Engineer: What surface does this 90-residue minibinder cover on its target, a Bacillaceae UDP-glucose 4-epimerase?

Target: MDKAIIFGMFDFVGFHVGKNLLNKGIEVIGVHIDEFDNLDFLDEKRLEVGRNANFLEKSLFDLENSPREDISNTRLIFSIYDLFMLKKEQILQNEEVTKPIIQYIEDNNKNANIVFILPIQMLTRTFRGKEIEGFLSKINGLVKNTQILYLPAIYGPWQPSAFLFQQAIVSKFKKTDITHEEREWTNDVIFVDDAIESILEIIEKAKPGSYLIESGSDDQWIRCASYLKIDESQARLSNLSSIQDDLPVLKVTVRKVTPISASILAQMEHVKRLYDNRL

Starting binder: GSMSPDELRAIAAGMSIDELMELFMDFIGTDEFDEMKPILLAALDEKEEELEEALEESEGEGDEDSEEEREERREQLEHIRRFKAFLESQ

A model of the two together, with the target as the first chain:
Amino acid sequence: MDKAIIFGMFDFVGFHVGKNLLNKGIEVIGVHIDEFDNLDFLDEKRLEVGRNANFLEKSLFDLENSPREDISNTRLIFSIYDLFMLKKEQILQNEEVTKPIIQYIEDNNKNANIVFILPIQMLTRTFRGKEIEGFLSKINGLVKNTQILYLPAIYGPWQPSAFLFQQAIVSKFKKTDITHEEREWTNDVIFVDDAIESILEIIEKAKPGSYLIESGSDDQWIRCASYLKIDESQARLSNLSSIQDDLPVLKVTVRKVTPISASILAQMEHVKRLYDNRL
Amino acid sequence: GSMSPDELRAIAAGMSIDELMELFMDFIGTDEFDEMKPILLAALDEKEEELEEALEESEGEGDEDSEEEREERREQLEHIRRFKAFLESQ
Repeated sequence: MDKAIIFGMFDFVGFHVGKNLLNKGIEVIGVHIDEFDNLDFLDEKRLEVGRNANFLEKSLFDLENSPREDISNTRLIFSIYDLFMLKKEQILQNEEVTKPIIQYIEDNNKNANIVFILPIQMLTRTFRGKEIEGFLSKINGLVKNTQILYLPAIYGPWQPSAFLFQQAIVSKFKKTDITHEEREWTNDVIFVDDAIESILEIIEKAKPGSYLIESGSDDQWIRCASYLKIDESQARLSNLSSIQDDLPVLKVTVRKVTPISASILAQMEHVKRLYDNRL
Repeated sequence: GSMSPDELRAIAAGMSIDELMELFMDFIGTDEFDEMKPILLAALDEKEEELEEALEESEGEGDEDSEEEREERREQLEHIRRFKAFLESQ
């Protein structure tokens, strides 16, 4: 892999994927799929990557008008996990978004290597996500090589403000109410750096298939929540679902579990930087 | 409180890095934090010194297990220094 095209790079997981690829010397094209006004902390994220000579931002118009090229060593990465967690998956039904993407794949002769980063909720029997399923069906009909990576809850720098860990950390620095997010997954959680290490390892091996990334511990979410002084009973309301049995998914345990004290400190440092400039 | 600063420091000195971070999480944002901050810093100073001494004593050991221990100690030392810097900024 010598280049990645990341759709929705300026969200949460997508941003960490892009930034870590840039740190490895890989060319990254961030393609905007949402309105700039809907992107939290866009200018701050641009500052982190904007001086890297390997980084380019493109619109969907720019992508659609790109000359044909050999994309056999390029990864097209879709952080649909971020869209779902931010309640933006309806973007995947907008033809002004999907047509340029489909056209780019068709114009480059189905040699694209596709990576879908998806929410673990898609593996439950209660999942109702026609927007995501429809988009996946369209893309899968166009290409031979697809990697599907399912993620549980992810925490760390840039975690969306709707989620319990981020809310708990922000509440240490200013008076805010804790609100419950119905899309919160409380059966597992992974620090973003540990998840990204596994994601990039799977992508580099280029083996098509479906993968579920796990912390390797049954109580990781509870341990992190206890550390943050989050009341477990308040968090259980949305998380009675379980993953369906016998799915054709390879479970992948992260190689390293960052100590909770280190991962929480990293997120606290980040929150302090962001909110001290705005407090 | 009912406990002297030296007694609190002795208790904190017995805590792990994780336990010290949990203690920090209990007090950050409370009225008692200004009192607890120097106690936390002193405990972290002691752990930093202990790790620095352990790394210095093990420098001549060349086996694979000793190198793994040294690397773990370096990672812990880096974490303590970051935690101290963050704590001092509060």

Analyst: A mostly helical patch, where the target's F173, Y227, L265 and M268 offer nonpolar surface alongside charged K172, K229, E269 and K272. Binder helices 2 and 4 lie against it. All structures and outcomes here are computed, not measured. Each step starts from the template, the best design so far.

Engineer: Binder F24 touches target M268, and binder F86 touches F173, L265, M268, E269 and K272. After F24R/F86M, is binding more or less avid?

Analyst: Far less, the prediction says. No reliable bound arrangement emerges. Placing a charge beside nonpolar M268 and removing a broadly packed ring could both contribute.

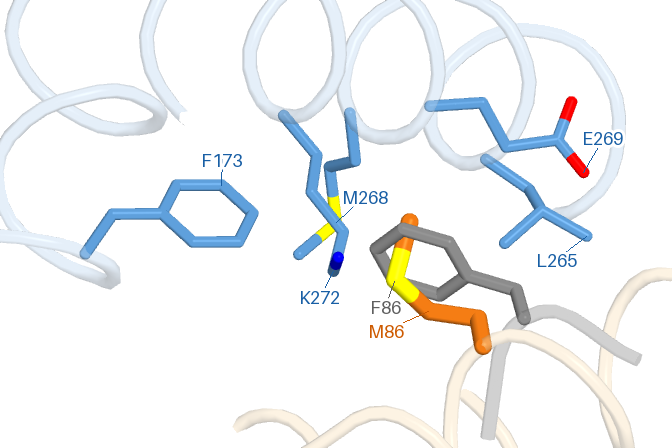
F86M beside target F173, L265, M268, E269 and K272, with the old side chain gray, the new orange and target residues blue. Here and below, any dashes link polar atoms that lie close in one sampled model; the discussion ignores those that don't recur across predictions.

Engineer: Binder I28 rests on target K172, and R82 forms a salt bridge with E269. Is I28S/R82P a downgrade?

Analyst: Yes, a predicted downgrade. S28 only grazes K172, and P82 hardly reaches L265 or E269. The salt bridge is gone, and proline probably also strains helix 4.

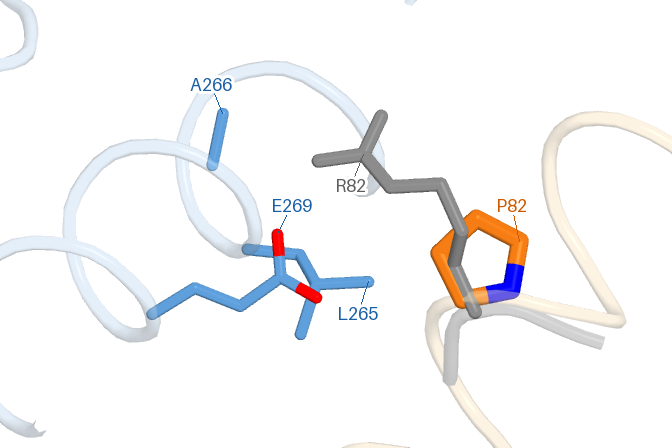
R82P with target L265, A266 and E269.

Engineer: Binder D18 hydrogen-bonds to target S261, and F86 lies on the patch around M268. Does D18H/F86Y outperform the template?

Analyst: No, it is predicted to underperform. H18 trades the hydrogen bond for contact with Y227, while Y86 keeps the ring's partners. The lost bond or the added hydroxyl might be responsible.

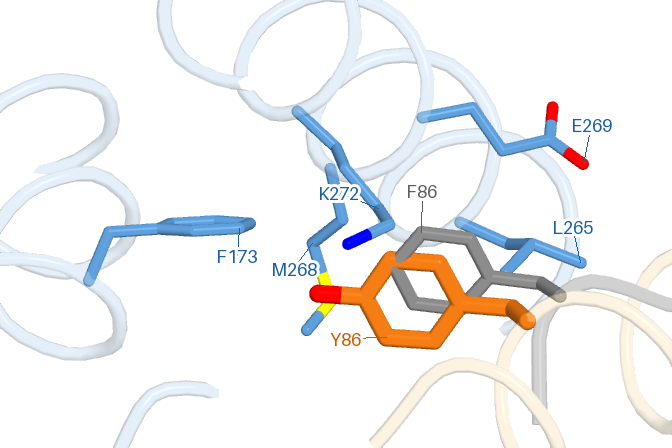
F86Y with target F173, L265, M268, E269 and K272.

Engineer: Binder I17 grazes target S261, while H79 hydrogen-bonds to it and also touches A262 and L265. Does I17S/H79V raise or lower avidity?

Analyst: It raises predicted avidity and becomes the template. S17 has no lasting contact, and V79 sits against S261 and A262. Binder D26, R82 and Q90 gain packing as M21 loses some. Compact valine may let the helices settle differently, though neither substitution is isolated.

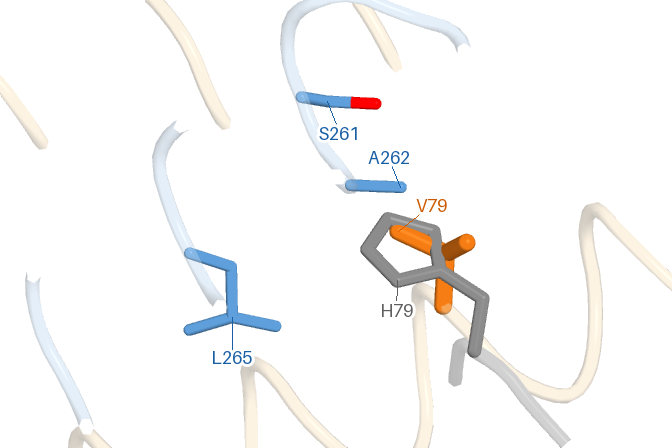
H79V with target S261, A262 and L265.

Engineer: Binder D34, in helix 3, has no steady partner, and terminal Q90 leans on target K272. Should D34P/Q90Y count as a downgrade?

Analyst: As modelled, yes. Y90 hydrogen-bonds to the K172 backbone and touches F173, but binder M25 loses its backbone bond to K172. P34 stays off the target and may disturb its own helix, masking any benefit from tyrosine.

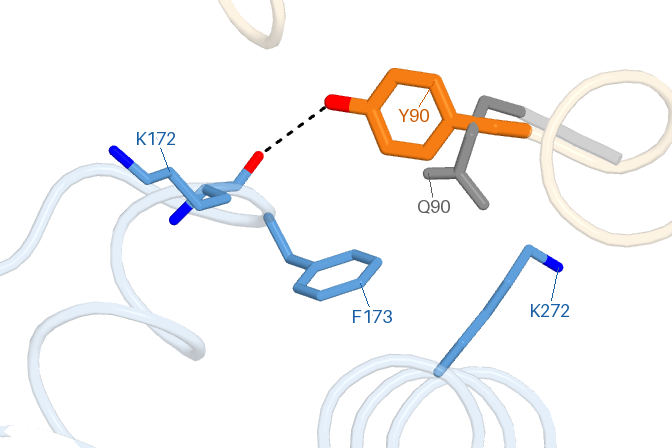
Q90Y with target K172, F173 and K272.

Engineer: Binder E22 touches target Y227 and has a backbone hydrogen bond with K229. I28 meets K172, and F86 covers the M268 patch. Does E22Y/I28Q/F86W beat the template?

Analyst: No, its computed binding is far weaker. Y22 hydrogen-bonds to S226 and K229, and Q28 and W86 keep the old partners, but binder M25 loses hold of K172. The larger rings may displace neighboring contacts.

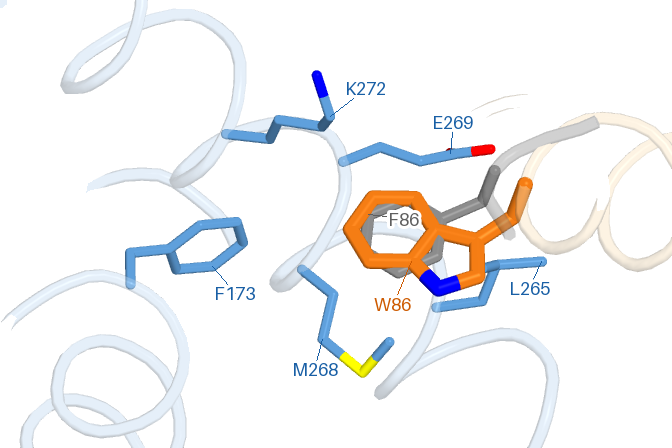
F86W with target F173, L265, M268, E269 and K272.

Engineer: Binder E22 engages target Y227 and K229, while S89 skims K272. Is E22G/S89T more or less avid?

Analyst: Less avid, by prediction. T89 still skims K272, but G22 nearly loses both partners, and binder M25 stops packing against K172. Glycine probably removes useful surface and loosens helix 2.

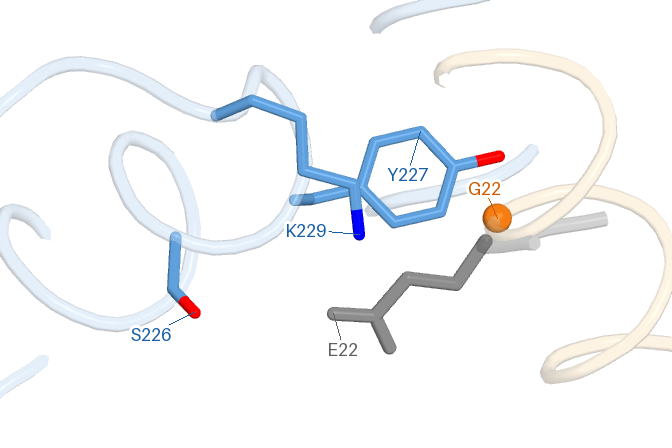
E22G with target S226, Y227 and K229.

Engineer: Binder D26 packs and pairs its charge with target K229, and F86 spans the M268 patch. Is D26E/F86I a downgrade?

Analyst: No, essentially a lateral move in the model, so the template stays. E26 keeps the salt bridge, and I86 retains F173, M268 and E269. New contacts, including a hydrogen bond from binder S89 to K272, may offset isoleucine's shorter reach.

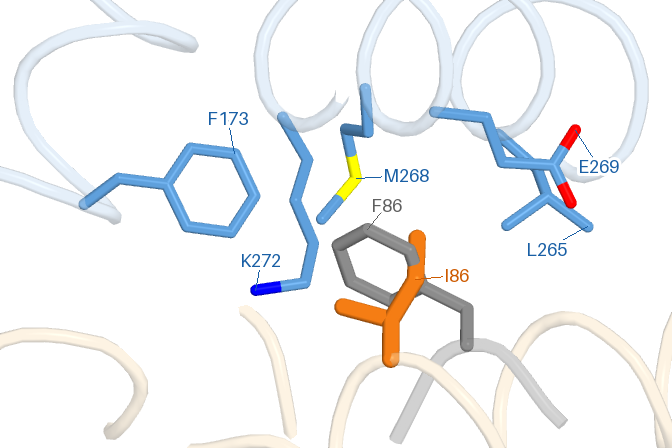
F86I with target F173, L265, M268, E269 and K272.

Engineer: Binder M25 nestles among target K172, Y227 and M268, D26 pairs with K229, and I28 touches K172. Does M25R/D26A/I28L outperform the template?

Analyst: It is predicted to fall far short, with no dependable placement on the target. Adding a positive charge and removing a negative one near two target lysines plausibly causes repulsion.

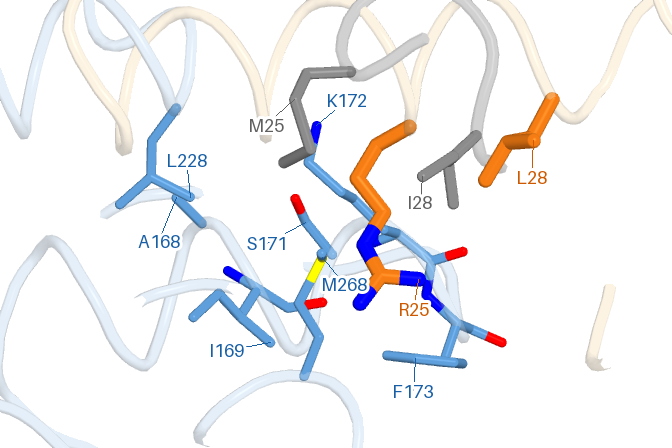
M25R and I28L laid onto the template's pose, near target K172, F173, L228 and M268.

Engineer: M25V/R82E changes that same methionine and the binder arginine touching target L265 and E269. More avid or less?

Analyst: Much less, as computed. V25 keeps Y227, M268 and the backbone bond to K172, but no longer packs against that lysine. E82 scarcely reaches its partners, and the salt bridges to E269 and K229 both disappear. Glutamate facing E269 is probably repelled.

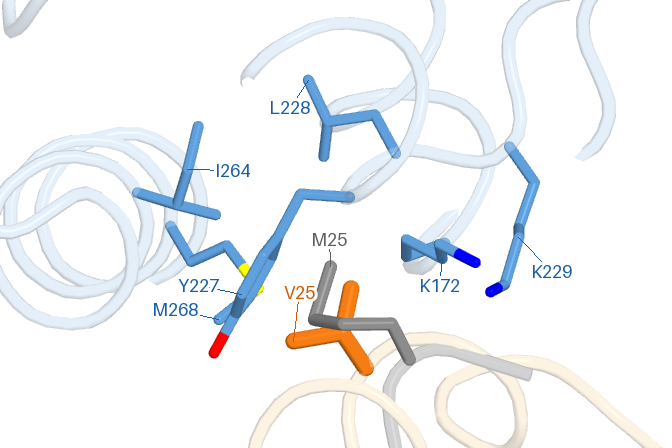
M25V with target K172, Y227, L228, K229, I264 and M268.

Engineer: Binder E22 and M25 share target Y227, and V79 rests on S261 and A262. Would E22D/M25I/V79T be a downgrade?

Analyst: Yes, a large predicted one. D22 gains a salt bridge to K229, but I25 loses K172 and T79 keeps only A262. Like valine, branched isoleucine may lack methionine's flexible reach, though the other substitutions could matter too.

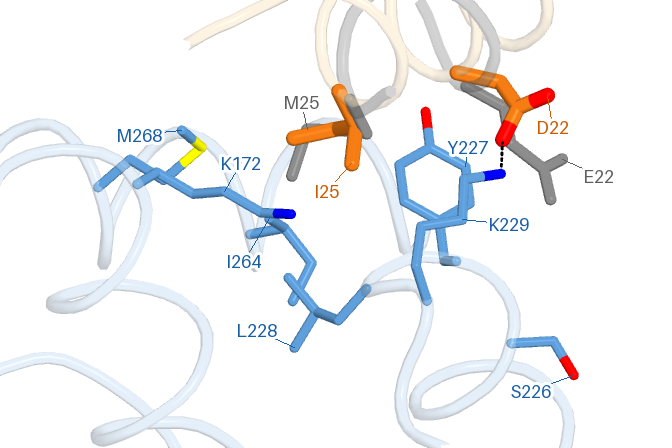
M25I and E22D near target K172, Y227, K229 and M268.

Engineer: Binder E22 contacts target Y227 and K229, and loop residue G29 brushes K172. Does E22N/G29I do better than the template?

Analyst: No, far worse in the prediction. N22 keeps both partners and I29 packs against K172, yet binder M25 loses its backbone bond there. The loop may need glycine's flexibility, or position 22 its charge.

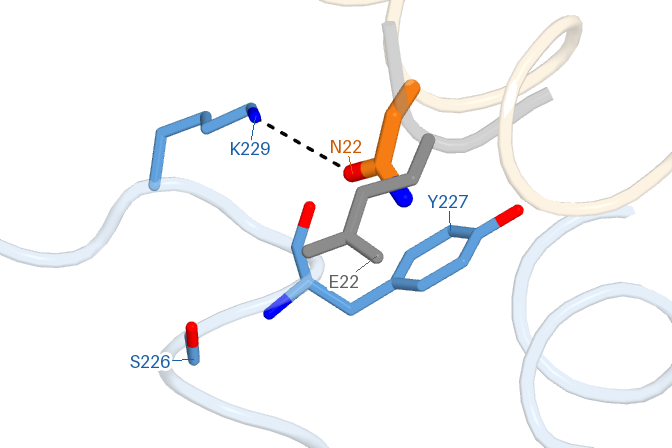
E22N with target S226, Y227 and K229.

Engineer: In this template, binder D18 only grazes target S261, and F83 lies on L265. Does D18S/F83A bind more or less avidly?

Analyst: Apparently neither; predicted binding is about unchanged, and the template stays. S18 has no stable contact and A83 hardly meets L265. Binder F24 gains packing against L265 and M268, perhaps compensating for the missing ring.

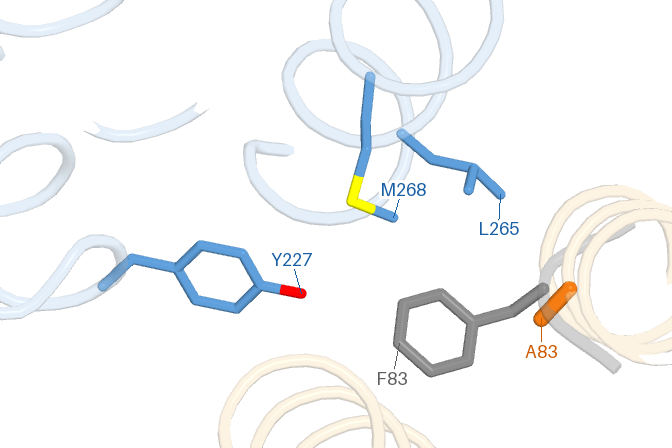
F83A with target Y227, L265 and M268.

Engineer: Binder D18 grazes target S261, Q76 in helix 4 has no steady partner, and Q90 touches K272. Is D18E/Q76D/Q90Y a downgrade?

Analyst: No, a predicted upgrade, and the new template. The longer E18 hydrogen-bonds to S261, D76 stays off the target, and Y90 bonds to the K172 backbone while touching F173. Both new anchors plausibly help, but Y90 made the same contacts in the losing D34P/Q90Y, so they do not guarantee a gain.

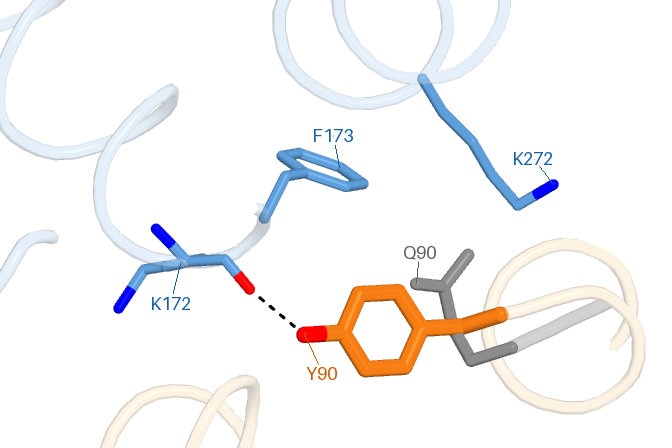
Q90Y with target K172, F173 and K272.

Engineer: Binder D26 holds target K229 through packing and a salt bridge, while K47 in helix 3 has no lasting contact. Does D26E/K47Q outperform this template?

Analyst: No, it is expected to bind far more weakly. E26 now barely reaches K229, and Q47 remains uninvolved. The lost bridge may explain the drop. Glutamate kept it in D26E/F86I, so its fit seems to depend on context, and an indirect effect of K47Q remains possible.

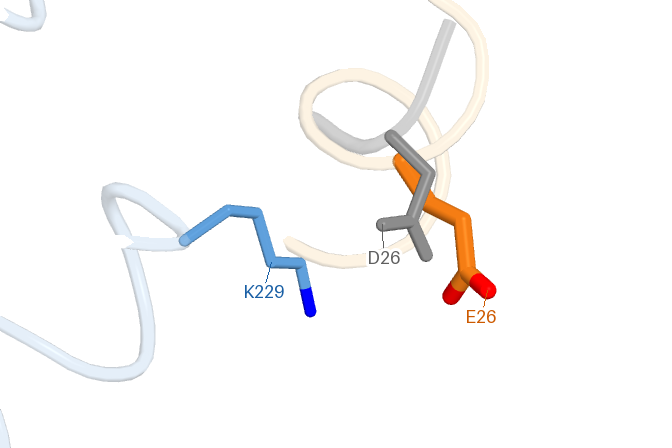
D26E with target K229.

Engineer: Which design is best overall?

Analyst: The one carrying I17S/D18E/Q76D/H79V/Q90Y, with a confidently modelled interface and far better predicted binding than the start.

Final binder: GSMSPDELRAIAAGMSSEELMELFMDFIGTDEFDEMKPILLAALDEKEEELEEALEESEGEGDEDSEEEREERREDLEVIRRFKAFLESY

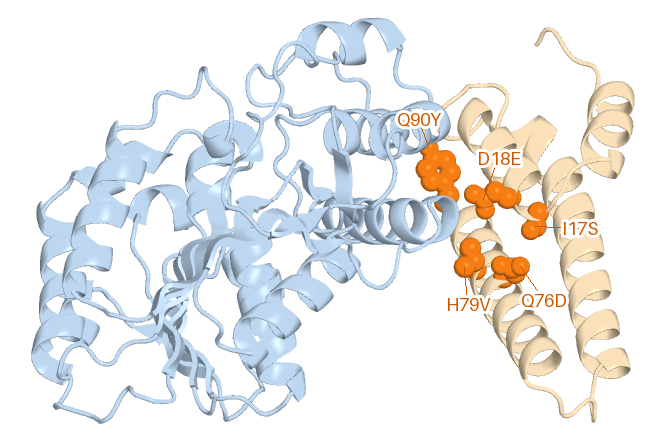
The final complex, with the target pale blue, the binder pale orange and side chains that differ from the start as orange spheres.

Engineer: What does this target want from a binder?

Analyst: Substitutions always came in groups, so individual preferences are inferences. On binder helix 2, the predictions favor flexible, nonpolar M25 among target K172, Y227 and M268, with acidic residues around it: E18 reaching S261, E22 against Y227 and K229, and D26 paired with K229.

On helix 4 they favor compact V79 against target A262, positive R82 opposite E269, and hydrophobic F86 across the F173 and M268 patch, where isoleucine also seems tolerable. Terminal Y90 can add contacts to K172 and F173, while the ring of binder F83 looks dispensable.

They disfavor designs with arginine at 24 or 25, branched side chains at 25, replacements for E22 or R82, bulk at G29, larger rings at 86, or proline within a helix.